The target is a nitroreductase domain-containing protein from Lactobacillus.

Target sequence: MKFTKLLKSRKSIRTYTGKPADKKQVKKIIEAAELAPVACGLYENYQLTIINDPKLLKEIDQEAAMIFGDLESHPLYGVPTLILVSAKKQDEMAYASAGIIAHNMVLAAENKGLGACYLFGAAAALAAHPETVMKLDLPAGFMPVCGVGIGETEEELTIRDQKLDRIGINEI

Starting minibinder sequence: NEELVRKSEGTLARMRELLPRVKSDPGAKAEFFAQAMEFAGYSRRFQAAAEGDEMKEVLRLARQNTALPEEALS

No binder described here has been made or tested, and all structures and binding effects are predictions.

## Variant 1

Predicted binding by the F32→Y + Q47→H variant falls far behind that of the template, the best design so far. In the template, binder F32 rests against target G69, while Q47 hydrogen-bonds to the backbone of target A127 and touches P130 and M143. The variant has no reliable placement. Histidine may miss that hydrogen bond, although the added tyrosine hydroxyl could also be responsible.

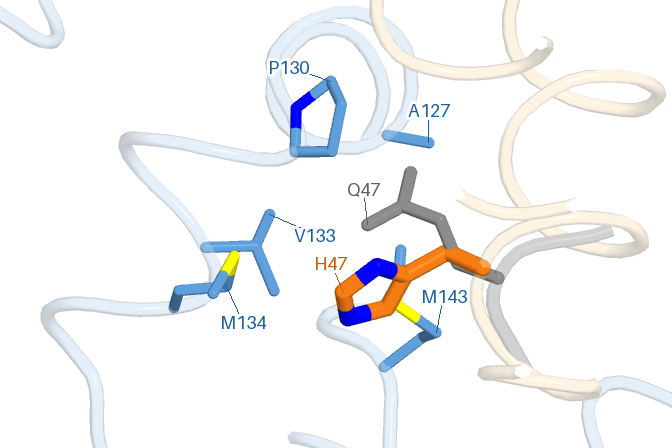
Q47→H near target A127, P130 and M143, with the old side chain gray, the new one orange and target residues blue. Throughout, dashed lines are the polar contacts of just the one model drawn; a bond that most other predictions lack is treated as absent in the text.

## Variant 2

Following V58→I + L59→F, the complex shows impaired predicted binding. Both positions lie on binder helix 3 against target P130, with L59 also reaching E131. Enlarging them together may crowd this patch, but the modelled arrangement is too uncertain to tell.

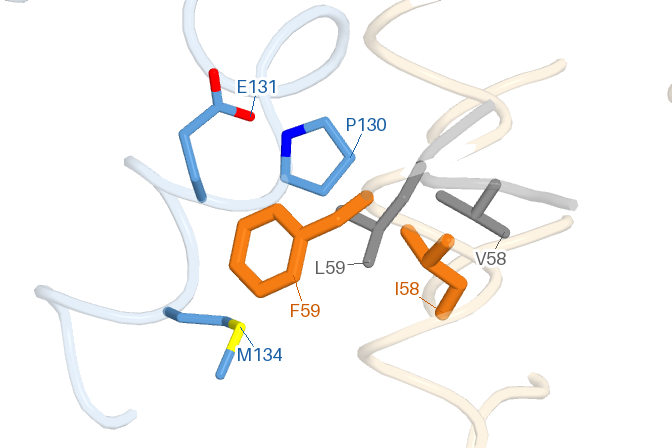
V58→I + L59→F beside target P130, E131 and M134.

## Variant 3

With F33→W + N65→D, predicted affinity worsens greatly. Binder F33, on helix 2, lies against target F68, and N65 grazes target A128 and H129. No dependable complex emerges; either tryptophan's bulk or the new charge could be at fault.

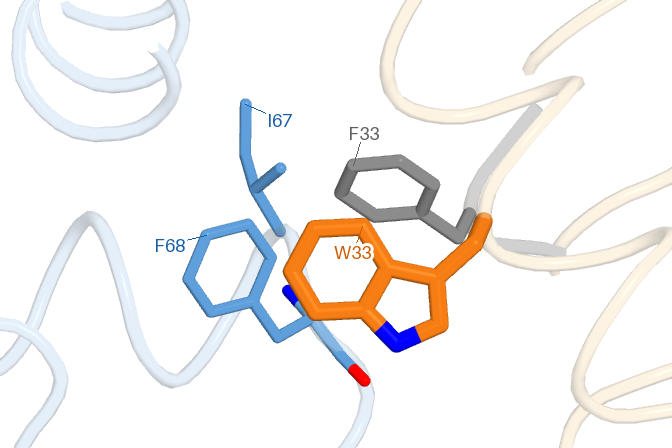
F33→W laid onto the template's pose, near target I67 and F68.

## Variant 4

For R44→E + L73→M, computed binding is sharply down. Binder R44 hydrogen-bonds to target Y95 and lies along Q90, A127 and M143, whereas L73 has no steady partner. The variant's position is unresolved, but losing arginine's reach and hydrogen-bond donors seems the likelier cause.

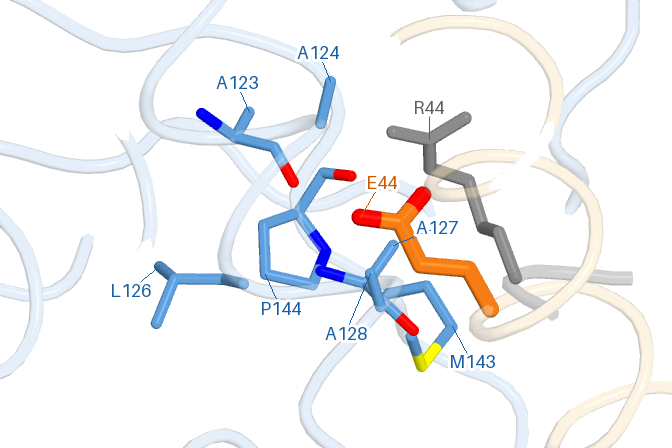
R44→E laid onto the template's pose, near target A124, A127 and M143.

## Variant 5

Predicted binding by the V58→I + E70→R variant far surpasses that of the template. Binder I58 keeps valine's contact with target P130, and R70 brushes target M66, where glutamate had no steady contact. Binder F33 gains target G69, and binder M37 gains I67 and F68, while binder F32 and P69 lose target G69 and L71, respectively. Helix 2 may sit more snugly, though neither replacement can be credited alone. This variant becomes the template.

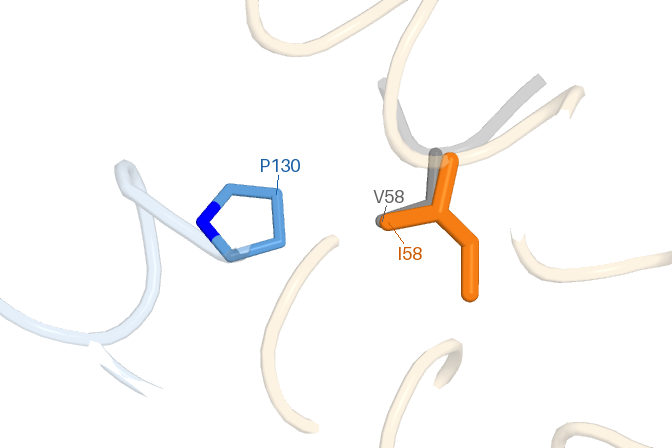
V58→I beside target P130.

## Variant 6

Following F33→E + R44→I, the complex shows severely impaired predicted binding and no trustworthy geometry. Glutamate puts a charge where the binder's ring covered target F68 and G69, and isoleucine cannot reproduce arginine's hydrogen bond to target Y95. Either loss might suffice.

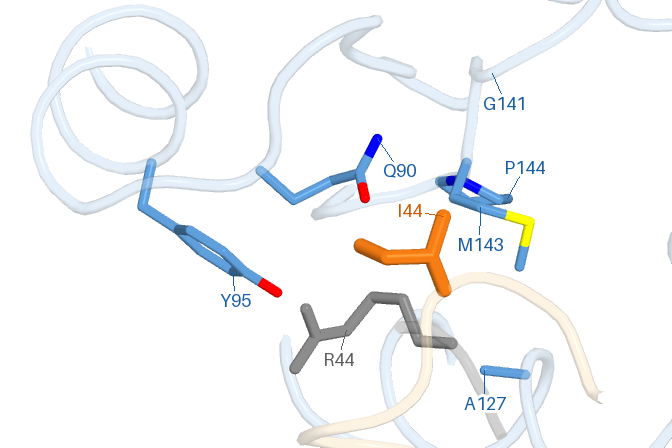
R44→I laid onto the template's pose, near target Q90, Y95 and M143.

## Variant 7

With A62→M + R70→L, predicted affinity drops steeply. Binder A62 sits against target P130, while R70 only skims target M66. The variant cannot be placed with confidence, perhaps because methionine overfills a space suited to a methyl group.

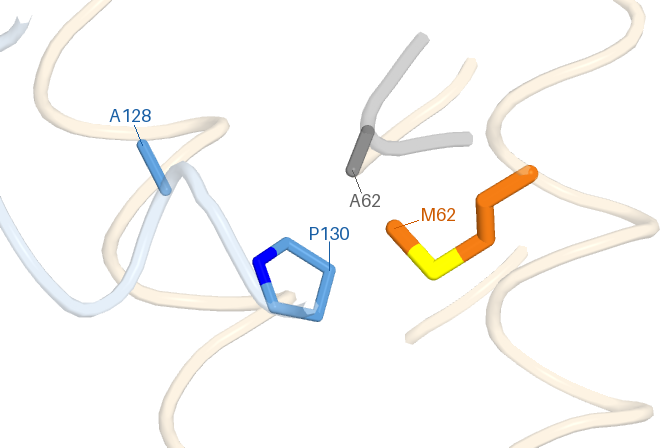
A62→M laid onto the template's pose, near target A128 and P130.

## Variant 8

For F33→R + M37→I, computed binding is far lower. Binder F33 covers target F68 and G69, and M37 spans target I67, F68, A124 and A125. A charge and a shorter, branched side chain plausibly suit this nonpolar surface poorly, although no reliable complex is available to confirm it.

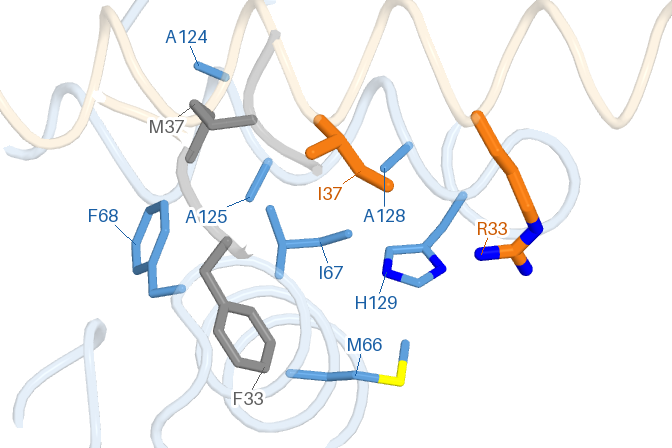
F33→R + M37→I near target I67, F68, A124 and A125.

## Variant 9

Predicted binding by the F39→Q + L73→F variant trails that of the template by a wide margin. Binder F39 covers target A128, and in this template L73 rests on target M66, G69 and L71. The variant's placement is uncertain; polar glutamine may be a poor cover for alanine, but the added ring cannot be excluded as the cause.

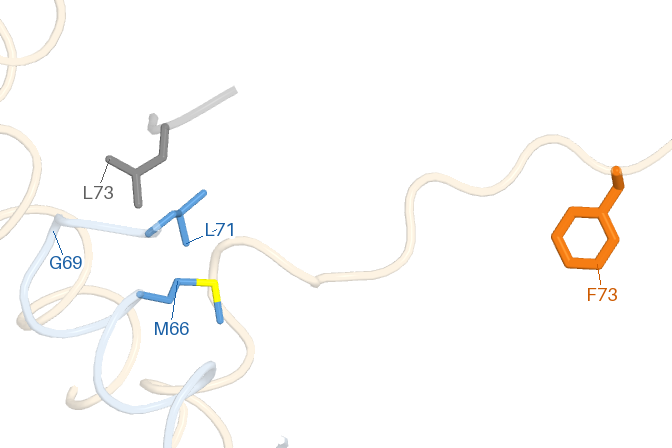
L73→F laid onto the template's pose, near target M66, G69 and L71.

## Variant 10

Following L59→V + L73→N, the complex shows greatly impaired predicted binding, with no well-defined arrangement. Valine may be too short to reach target P130 and E131, while asparagine removes a hydrophobic side chain from beside target M66, G69 and L71.

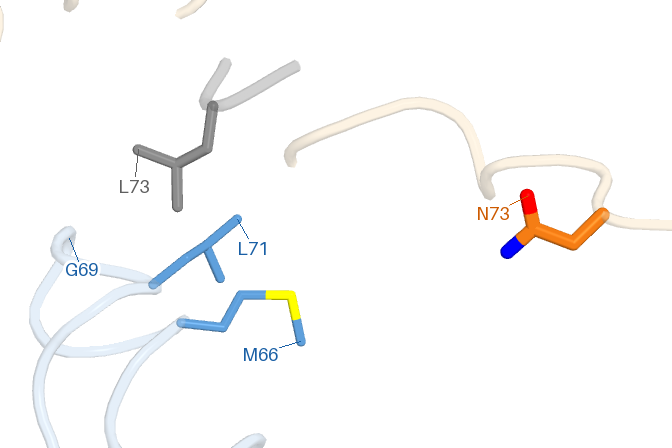
L73→N laid onto the template's pose, near target M66, G69 and L71.

## Variant 11

With F39→M + L59→F, predicted affinity worsens markedly. The binder loses its ring over target A128 and gains one where leucine met P130 and E131. Its new contacts cannot be established, but a second setback involving position 39 hints that the original ring matters.

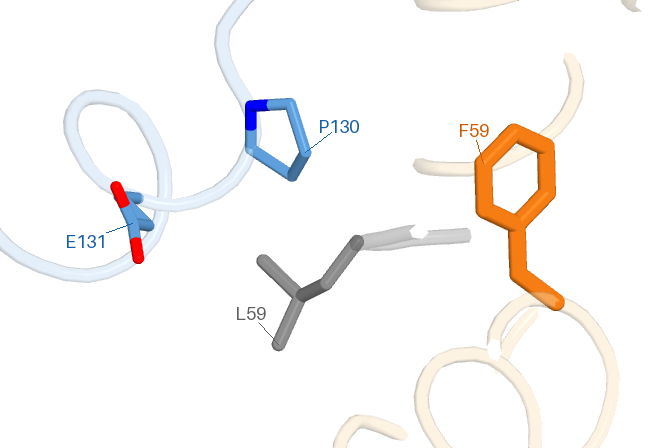
L59→F laid onto the template's pose, near target P130 and E131.

## Variant 12

For R70→M + L73→Y, computed binding is essentially flat. Binder M70 meets target M66 more fully than arginine did. Y73 keeps leucine's partners and adds hydrogen bonds to the backbone of target M66 and D70. These extra contacts bring no evident advantage, so the template stays. Tolerance of a ring here shifts suspicion in variant 9 toward F39→Q.

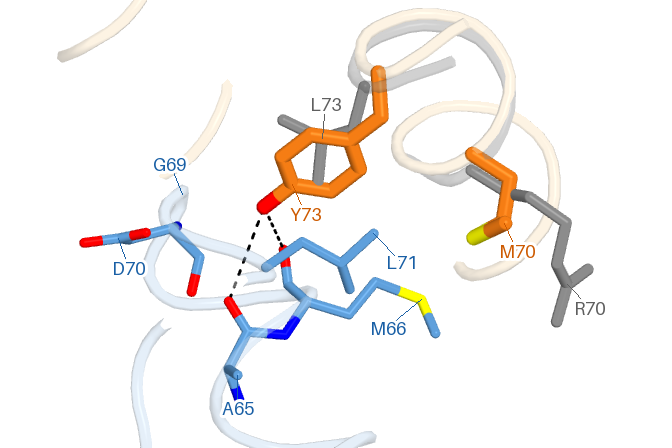
R70→M + L73→Y near target M66, G69, D70 and L71.

## Variant 13

Predicted binding by the F33→I + A62→G variant falls well short of the template's. Binder I33 still meets target F68 and G69, but G62 only grazes P130 and A128. Binder L59 gains target M134 and binder T66 hydrogen-bonds to H129, while binder M37 loses A124 and A125. The smaller side chains may let the helices shift, loosening the central packing.

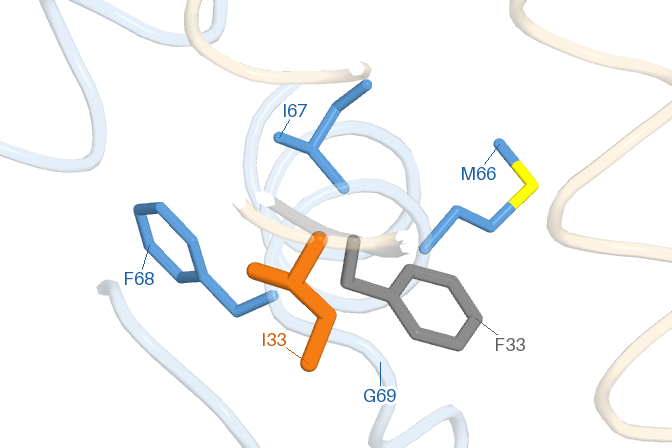
F33→I beside target I67, F68 and G69.

## Variant 14

Following L59→F + P69→A, the complex shows improved predicted binding. Binder F59 retains target P130 and E131 and extends to M134. Binder A69 keeps proline's contact with target M66, and binder K29 gains a hydrogen bond to the backbone of target G69. Because L59→F also appeared in two poorer variants, any benefit from it seems to depend on context; removing proline may relax helix 3. Both replacements enter the template.

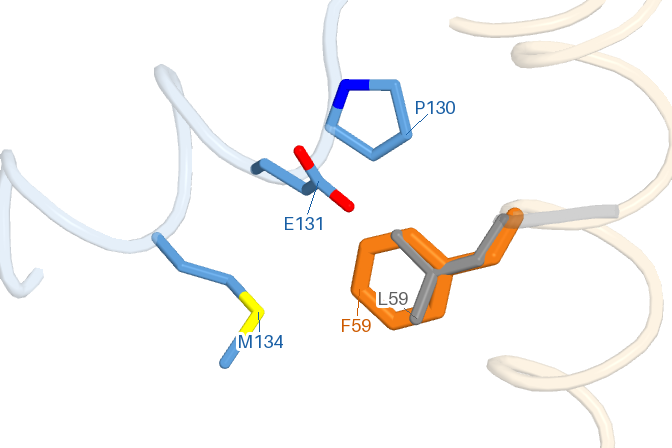
L59→F beside target P130, E131 and M134.

## Variant 15

With F59→L + L73→N, predicted affinity is roughly maintained, and the template stays. Binder L59 gives up target M134, while N73 trades packing on target M66 for a hydrogen bond to its backbone. Binder R44 gains a hydrogen bond to target Q90, and K29 loses its own to G69. The ring at 59 thus appears dispensable here, and tolerance of asparagine points tentatively to L59→V as the problem in variant 10.

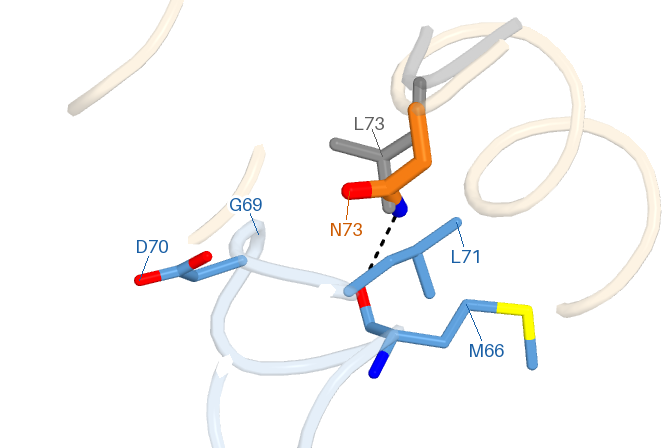
L73→N near target M66, G69, D70 and L71.

## Variant 16

For A48→K + A62→M, computed binding is heavily down, and no credible complex forms. Binder A48 lightly touches target Q90, G141 and M143, and A62 abuts P130. Lysine may contribute, but a second large decline with A62→M suggests limited room there.

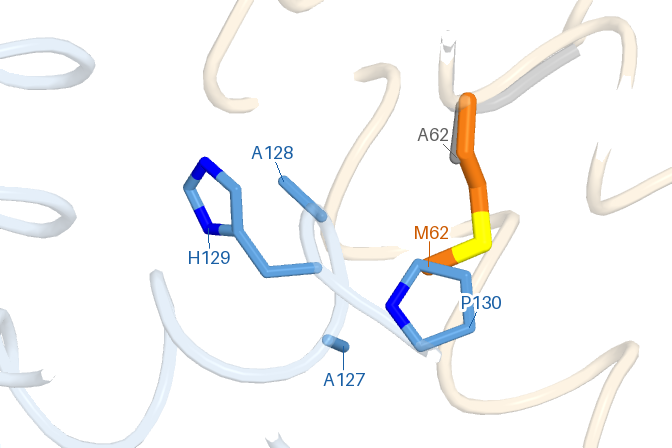
A62→M laid onto the template's pose, near target A128, H129 and P130.

## What the target favors

The best design is variant 14, which carries V58→I + L59→F + P69→A + E70→R and is predicted to bind far better than the starting design.

Final sequence: NEELVRKSEGTLARMRELLPRVKSDPGAKAEFFAQAMEFAGYSRRFQAAAEGDEMKEIFRLARQNTALAREALS

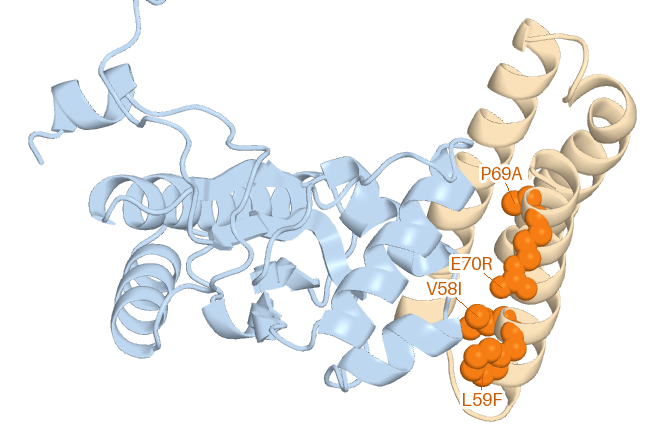
The final complex, with the target pale blue, the binder pale orange and side chains that differ from the start as orange spheres.

Since every variant pairs two replacements, preferences at single positions remain inferences. On binder helix 2, the predictions favor hydrophobic F33 and M37 over target I67, F68 and their neighbors, and aromatic F39 over A128. They also favor retaining the hydrogen-bonding side chains: S43 and Q47 for the backbone of target A127, and R44 for target Y95 and the backbone of A124 and P144.

On binder helix 3, the favored arrangement surrounds target P130 with isoleucine at 58, phenylalanine or leucine at 59, and alanine at 62, while binder R63 forms a salt bridge with target E131. The end of this helix is more permissive, accepting arginine or methionine at 70 and leucine, tyrosine or asparagine at 73. The predictions argue against charge or altered size at 33, loss of F39 or R44, shortening at 59 to valine, and either enlarging or removing the methyl group at 62.